Interviewer: A phenylalanine sits among leucines on one helix of our target, a polymerase nucleotidyl transferase domain-containing protein from Chroococcales. Facing it is a minibinder of 67 residues.

The target sequence: MTLQDVMELAKQLSPMDKKCLVEQLSSEVNPEEVKPKTLEEIKAILIPYKPFLIERFKIQELGLFGSYVRGEQTKDSDVDILVEFSQVPTLFDLVEVEYLISDKLGLPVDLIDKKSLKAALREQILNETVYL

The starting binder: NEERSYSRKRLAKLLRLFERAQKALNRIIKRGGNPEALEEYEKQLEILMSLIEQEIRKVIKEAKEEN

In silico complex, binder last:
């Protein structure tokens, strides 16, 4: 079973059901206004939130890296977040953590599981990470 | 009708999860993700696709029964 197989099956949905799905998927379009924050503003939001994330998702470490740490962020920049879990996460755990942090910050987030990185990039990212 | 509404809501939820999961996986690939982790995540995405297929079939069947 491939994505193309699923898409072909979806064409058999009734016109009303297709319309309903489009409306539901479109209604969750975000944000009207995206302003970059400073590193300190992000820390101020995430540090108090960290205990919730640790307990719910069994997170060992949470840190910031990338443009926000270097002070080079633009309105188009994602907040780069490095995470380490104490247990192997599912892809859906990653999606949920990313979504919750993005919602809390009001900013797009790129969540990276430390253990999923290639070794070549790991040292580079770890050297600049500011842990919470 | 309430059950059909539930199936449509569930399908929409699964489709949104798939979109987000696919985007997350694409970002991991872009950053040179660990091959073993990528293989496992691809399997999980395949499972999600199977759930979506099943839910689409339910919605189609329920639509036919309502006529």
């Amino acid at each position: 079973m491939t994505l193309q197989d699923v898409m072909e099956l979806a064409k058999q949905l009734s016109p009303m059901d297709k319309k309903c799905l489009v409306e539901q998927l479109s209604s969750e379009v975000n944000p009207e206004e995206v302003k970059p924050k400073t590193l300190e503003e992000i820390k101020a939001i995430l540090i108090p939130y960290k205990p919730f994330l640790i307990e719910r998702f069994k997170i060992q470490e949470l840190g910031l890296f990338g443009s926000y740490v270097r002070g080079e962020q633009t309105k188009d920049s994602d907040v780069d977040i490095l995470v380490e879990f104490s247990q192997v996460p599912t892809l859906f755990d990653l999606v949920e953590v990313e979504y919750l942090i993005s919602d809390k910050l009001g900013l797009p987030v790129d969540l990276i599981d430390k253990k999923s990185l290639k070794a070549a990039l790991r040292e580079q990212i770890l050297n600049e990470t500011v842990y919470l | 009708n309430e059950e059909r509404s539930y199936s449509r809501k569930r399908l929409a939820k699964l489709l949104r999860l798939f979109e987000r999961a696919q985007k997350a996986l694409n970002r991991i690939i872009k950053r040179g993700g660990n091959p073993e982790a990528l293989e496992e995540y691809e399997k999980q995405l395949e499972i999600l696709m199977s759930l979506i297929e099943q839910e689409i079939r339910k919605v189609i069947k329920e639509a036919k029964e309502e006529n």

How do they meet?

Designer: That phenylalanine, the target's Phe92, lies against both helices of the binder. The site also includes leucines near the target's N terminus and acidic residues such as Asp17, Glu28, Glu98 and Asp110. Every structure here, and every gain, loss or tie in binding, is a computational estimate rather than a measurement.

Interviewer: Tyr41, in the binder's second helix, rests against the target's Leu91 and Leu94. Would the Tyr41Phe variant outcompete the starting design, our running best?

Designer: No, it is predicted to lose by a wide margin, and no reliable bound arrangement emerges. Phenylalanine keeps the ring and lacks only the hydroxyl, which suggests that the hydroxyl makes a useful polar interaction, although the starting contacts show none.

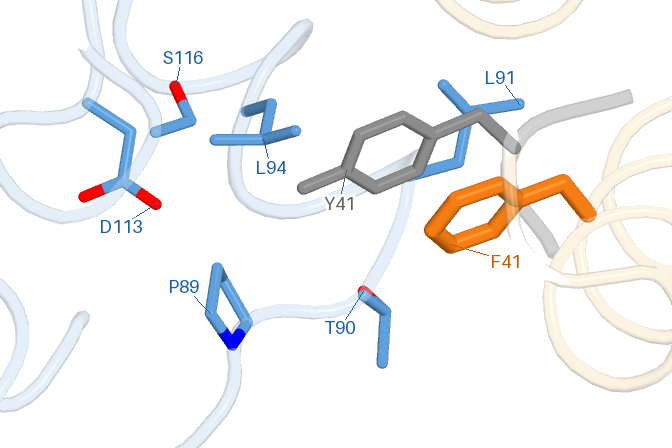
Tyr41Phe is shown with the old side chain in gray, the new one in orange and target residues, including Pro89, Leu91 and Leu94, in blue. Each close-up shows one of several predicted models, with close polar atoms joined by dashes; a bond that most other predictions lack is treated as absent in the text.

Interviewer: Leu17, in the binder's first helix, contacts the target's Phe92 and Val95. What does Leu17Val do to affinity?

Designer: It reduces the predicted affinity. Valine only grazes those two residues, and the binder's Leu11 loses contact with the target's Leu13. Valine is shorter and branches next to the backbone, so it probably reaches the patch less well and suits the helix less.

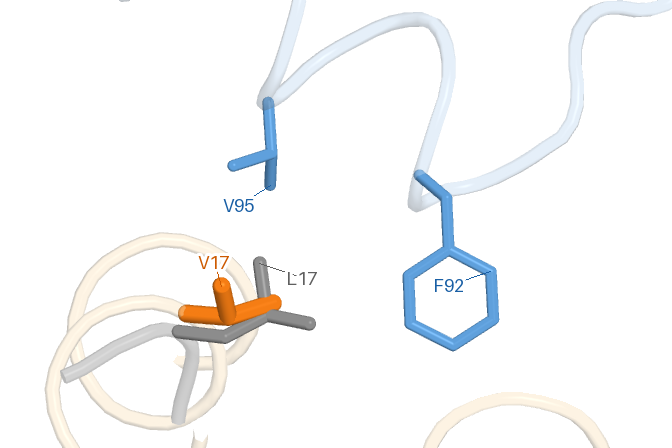
Leu17Val is shown beside the target's Phe92 and Val95.

Interviewer: The binder's Ala21, in the first helix, sits against the target's Leu91. Briefly: Ala21Met and binding?

Designer: It impairs predicted binding severely. There is no trustworthy complex to inspect, but alanine's side chain is just a methyl group, and I infer that the target comes too close here to admit a methionine.

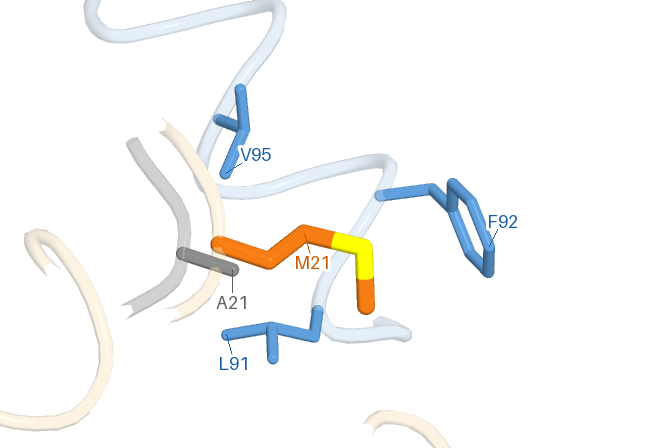
Ala21Met is shown with the target's Leu91, Phe92 and Val95.

Interviewer: Back to the binder's Leu17 and its target partners, Phe92 and Val95. True or false: with Leu17Ile, the binder no longer binds as well as the running best.

Designer: True, it is expected to bind less well. Isoleucine keeps the contact with Phe92 but not Val95, and the binder's Leu11 again parts from the target's Leu13. Isoleucine is as large as leucine but branches like valine, so shape probably matters more than size here.

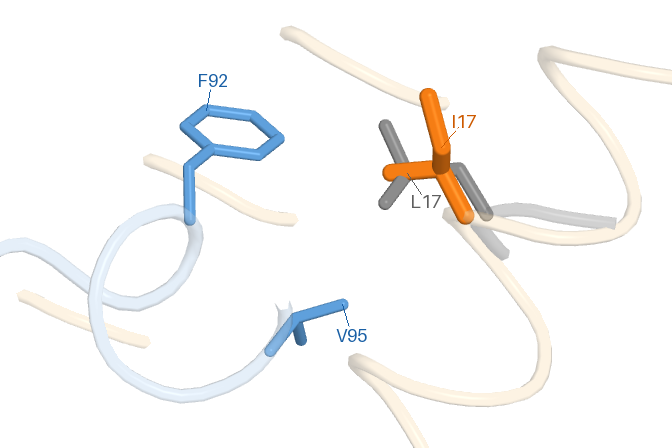
Leu17Ile is shown beside the target's Phe92 and Val95.

Interviewer: Leu11, in the binder's first helix, nestles against the target's Leu13 and Leu21. Does Leu11Glu sacrifice binding strength?

Designer: Yes, a great deal of predicted strength is sacrificed, and the binder's placement becomes uncertain. A likely reason is that glutamate must shed water to sit among leucines, which offer its charge nothing in return.

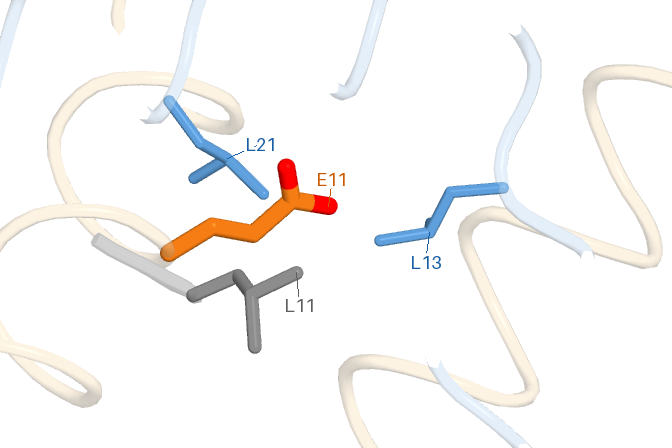
Leu11Glu, laid onto the earlier design's pose, is shown with the target's Leu13 and Leu21.

Interviewer: Ile28, in the binder's first helix, only brushes the target's Leu94 and Ser116. Would Ile28Leu outcompete the running best?

Designer: Plausibly not; they look evenly matched in the predictions. Leucine settles against Ser116, and the binder's Asn34 gains hydrogen bonds to the target's backbone at Lys115, Ser116 and Leu117. The contacts don't explain why this brings no benefit. Ile28 stays.

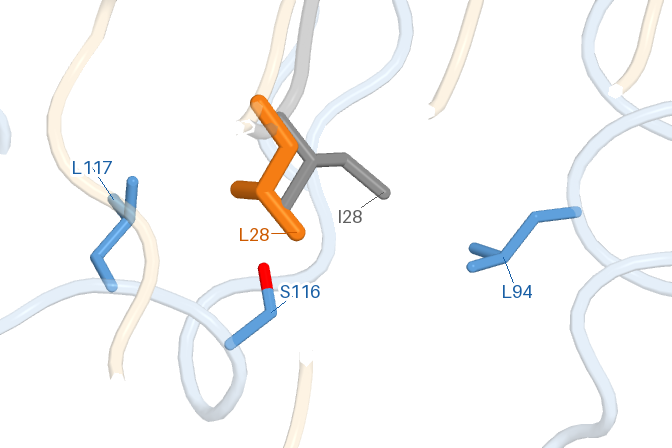
Ile28Leu is shown with the target's Leu94, Ser116 and Leu117.

Interviewer: Take the binder's Tyr41 again, lying on the target's Leu91 and Leu94. What does Tyr41His do to affinity?

Designer: It sharply reduces the computed affinity, leaving no convincing complex. Histidine can form hydrogen bonds, but it is shorter and more polar. Taken with the phenylalanine result, this suggests the position needs both tyrosine's ring and the hydroxyl at its tip.

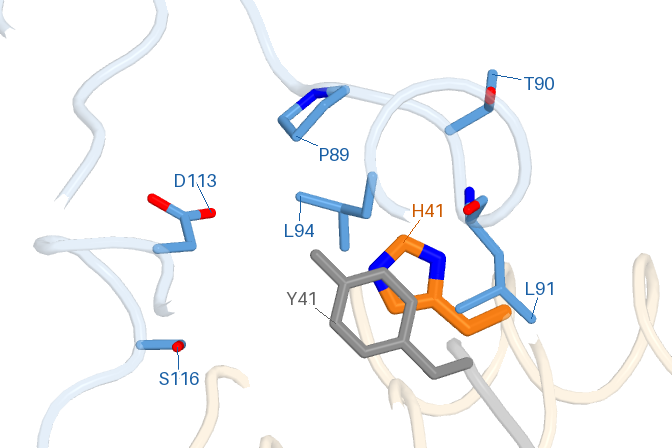
Tyr41His is shown among the target's Pro89, Thr90, Leu91 and Leu94.

Interviewer: Ala21Leu replaces the binder's methyl group against the target's Leu91. Briefly, its effect on binding?

Designer: It greatly impairs modelled binding, and the binder finds no dependable position. As with methionine, crowding is the likely cause: matching a hydrophobic surface helps only if the side chain fits.

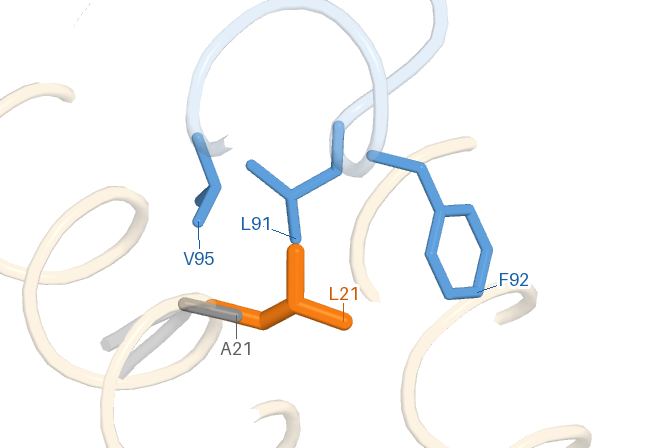
Ala21Leu is shown with the target's Leu91, Phe92 and Val95.

Interviewer: Leu15, in the binder's first helix, meets the target's Leu21 and Leu25. True or false: with Leu15Glu, the binder falls behind the running best.

Designer: True, it is predicted to bind far less well, with no clear docking arrangement. The binder's Leu15 lies one helical turn from its Leu11, and the two probably form a hydrophobic stripe where burying a charge is costly.

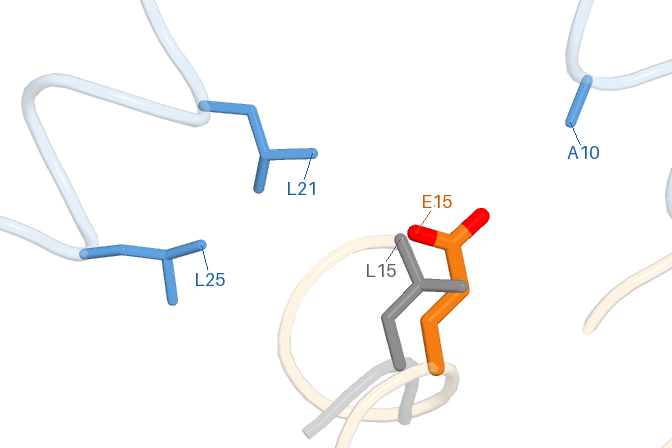
Leu15Glu is shown with the target's Ala10, Leu21 and Leu25.

Interviewer: Leu45, in the binder's second helix, makes only glancing contact with the target's Leu91. Does Leu45Glu sacrifice binding strength?

Designer: Yes, the computed loss is large, and no credible complex remains. So light a contact hardly explains that. Perhaps the leucine helps hold the binder's helices together, or perhaps a charge is unwelcome so near Leu91.

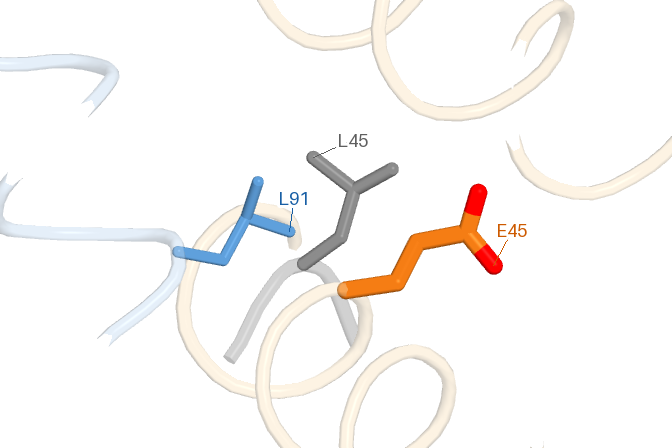
Leu45Glu is shown beside the target's Leu91.

Interviewer: Arg31, at the end of the binder's first helix, forms a salt bridge with the target's Asp110 and leans on its Ile112. Would Arg31Gln outcompete the running best?

Designer: Plausibly not; their predicted binding is about equal. Glutamine loses the salt bridge but keeps the Ile112 contact. Backbone hydrogen bonds appear from the binder's Gln31 and Gly33 to the target's Lys118 and Ser116, respectively, and may compensate. The starting design remains the running best.

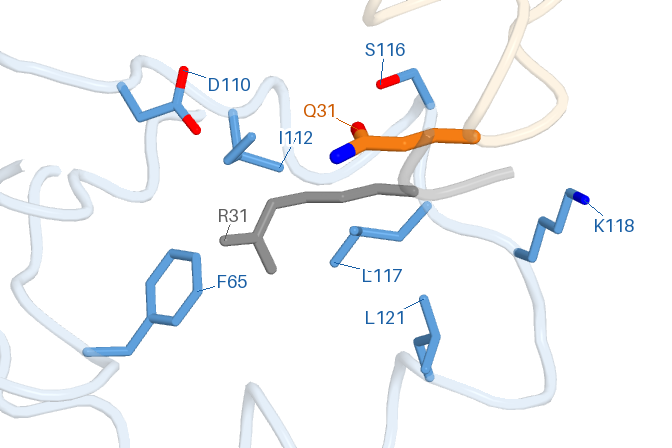
Arg31Gln is shown with the target's Asp110, Ile112, Ser116 and Lys118.

Interviewer: One turn earlier, the binder's Arg27 pairs with the target's Glu98. What does Arg27Lys do to affinity?

Designer: It raises the predicted affinity, and this design becomes the running best. Lysine forms salt bridges with both Glu98 and Asp110 of the target, perhaps because its compact charged tip fits between them. The binder's Ala21 also gains the target's Phe92, and the binder's Leu25 meets the target's Leu91. The binder's Leu11 loses the target's Leu13, so that loss alone is unlikely to explain the Leu17 results.

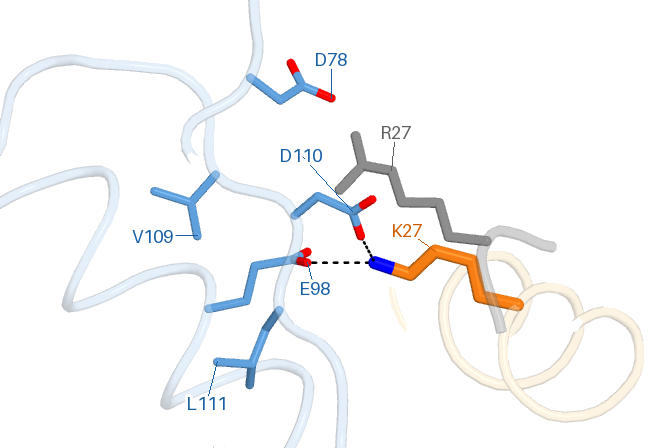
Arg27Lys is shown with the target's Asp78, Glu98 and Asp110.

Interviewer: With Lys27 carried forward, the binder's Leu11 still touches the target's Leu21. Briefly: Leu11Asn and binding?

Designer: It badly impairs predicted binding, and no bound position can be trusted. Asparagine is neutral, so charge cannot be the whole story at this position. Both it and glutamate remove hydrophobic surface, which is probably what the target's leucine needs.

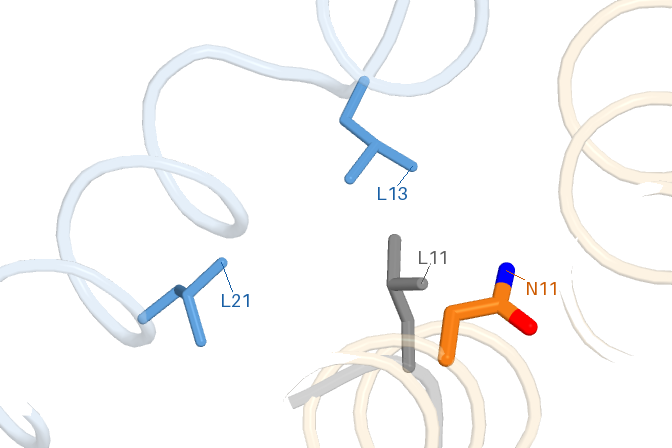
Leu11Asn is shown beside the target's Leu13 and Leu21.

Interviewer: Next door, the binder's Ala12 lies against the target's Gln24. True or false: with Ala12Thr, the binder no longer binds as well as the running best.

Designer: False; it is expected to bind about as well. Threonine only skims the target's Leu21, Gln24 and Leu25, while the binder's Arg4 reaches Gln24 and its Leu15 firms up against the target's Leu25. These small shifts may cancel out, and Ala12 stays.

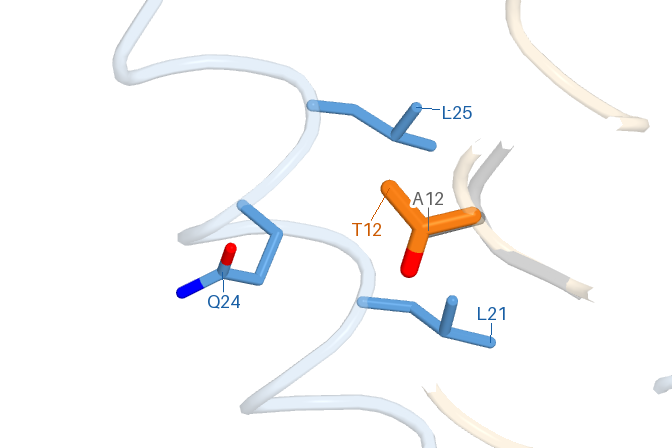
Ala12Thr is shown with the target's Leu21, Gln24 and Leu25.

Interviewer: The binder's Ala21 now touches both Leu91 and Phe92 of the target. Does Ala21Arg sacrifice binding strength?

Designer: Yes, modelled strength falls steeply, with no well-defined complex. Arginine's charge may add a penalty, but uncharged methionine and leucine also fare badly, so excess bulk is the simplest explanation for all three.

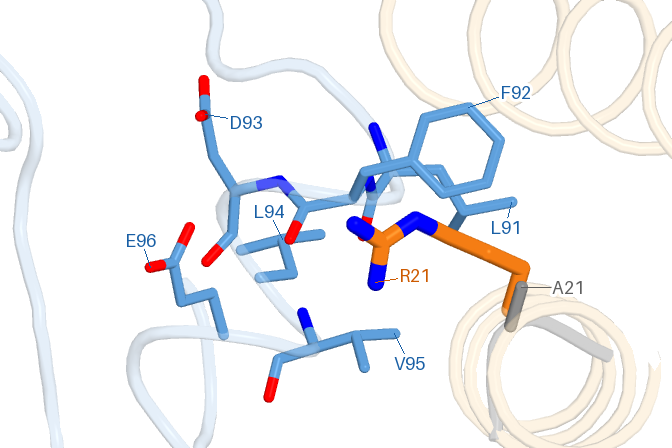
Ala21Arg, laid onto the earlier design's pose, is shown with target residues Leu91 through Glu96.

Interviewer: Ser50, in the binder's second helix, scarcely reaches the target's Met1. Would Ser50Tyr outcompete the running best?

Designer: Plausibly not; the predictions put them about level. Tyrosine makes the same faint contact. The binder's Leu15 firms up against the target's Leu25, while the binder's Glu53 loses the target's Leu9. The ring seems to have little to grip, and the mutation is not kept.

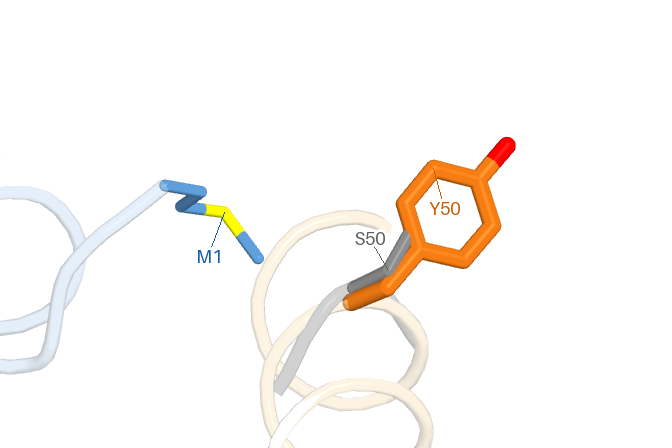
Ser50Tyr is shown beside the target's Met1.

Interviewer: Ala24, in the binder's first helix, lightly brushes the target's Leu91 and Val95. What does Ala24Met do to affinity?

Designer: It raises the computed affinity, so Met24 joins Lys27 in the running best. Methionine lies against the target's Leu91, Leu94, Val95 and Glu98, and the binder's Leu15 again firms up against the target's Leu25. The flexible side chain probably fills a hollow that alanine leaves empty. Compare the binder's Ala21, which is already in close contact and apparently has no room for the same substitution.

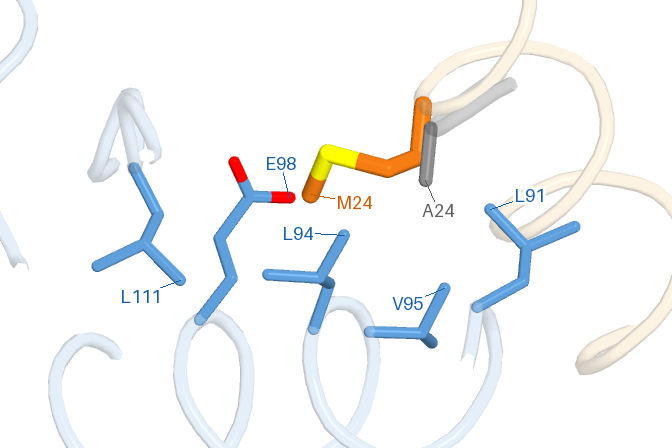
Ala24Met is shown with the target's Leu91, Leu94, Val95 and Glu98.

Interviewer: Arg4, early in the binder's first helix, has no consistent contact with the target. Briefly: Arg4Gln and binding?

Designer: No appreciable effect is predicted. Glutamine forms a hydrogen bond with the target's Gln24, but the binder's Ala12 loses its contact there. An exposed hydrogen bond competes with water and may be worth little. Arg4 stays.

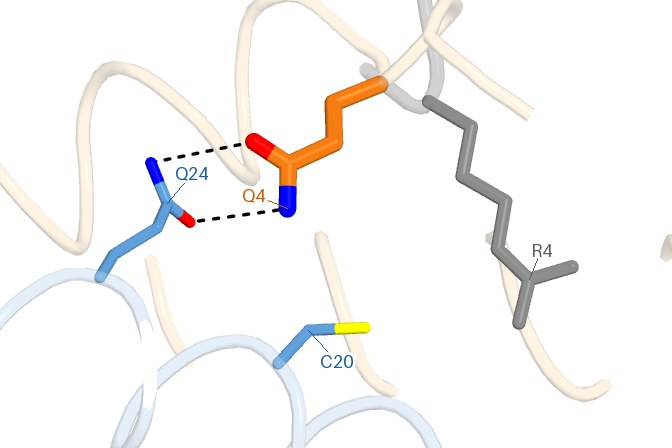
Arg4Gln is shown with the target's Cys20 and Gln24, with the old binder laid onto the new pose.

Interviewer: Which design is best overall?

Designer: Arg27Lys+Ala24Met, which is predicted to bind far better than the start and has a confidently modelled interface.

Its sequence: NEERSYSRKRLAKLLRLFERAQKMLNKIIKRGGNPEALEEYEKQLEILMSLIEQEIRKVIKEAKEEN

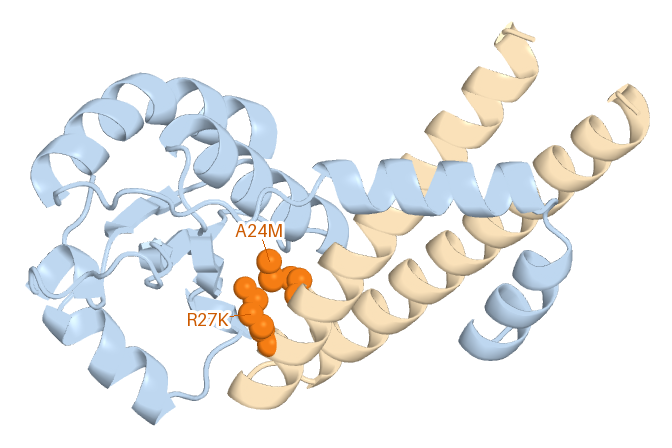
The whole final complex is shown with the target in pale blue, the binder in pale orange and the Arg27Lys+Ala24Met side chains as orange spheres.

Interviewer: What does this target want from a binder?

Designer: The predictions favor a close fit around the target's Leu91, Phe92, Leu94 and Val95. On the binder, that means leucine at 17 rather than valine or isoleucine, a small alanine at 21, and a longer hydrophobic side chain, methionine, at 24. They also favor tyrosine at 41, which in the final model forms a hydrogen bond with the backbone of the target's Pro89.

Binder positions 11 and 15 do best as leucines facing the target's N-terminal leucines, and lysine at 27 suits the target's Glu98 and Asp110. Binder positions 4, 12, 28, 31 and 50 each tolerate the one substitution tried, without a clear gain. The predictions argue against bulk at 21, phenylalanine or histidine at 41, polar side chains at 11, and a negative charge at 15 or 45.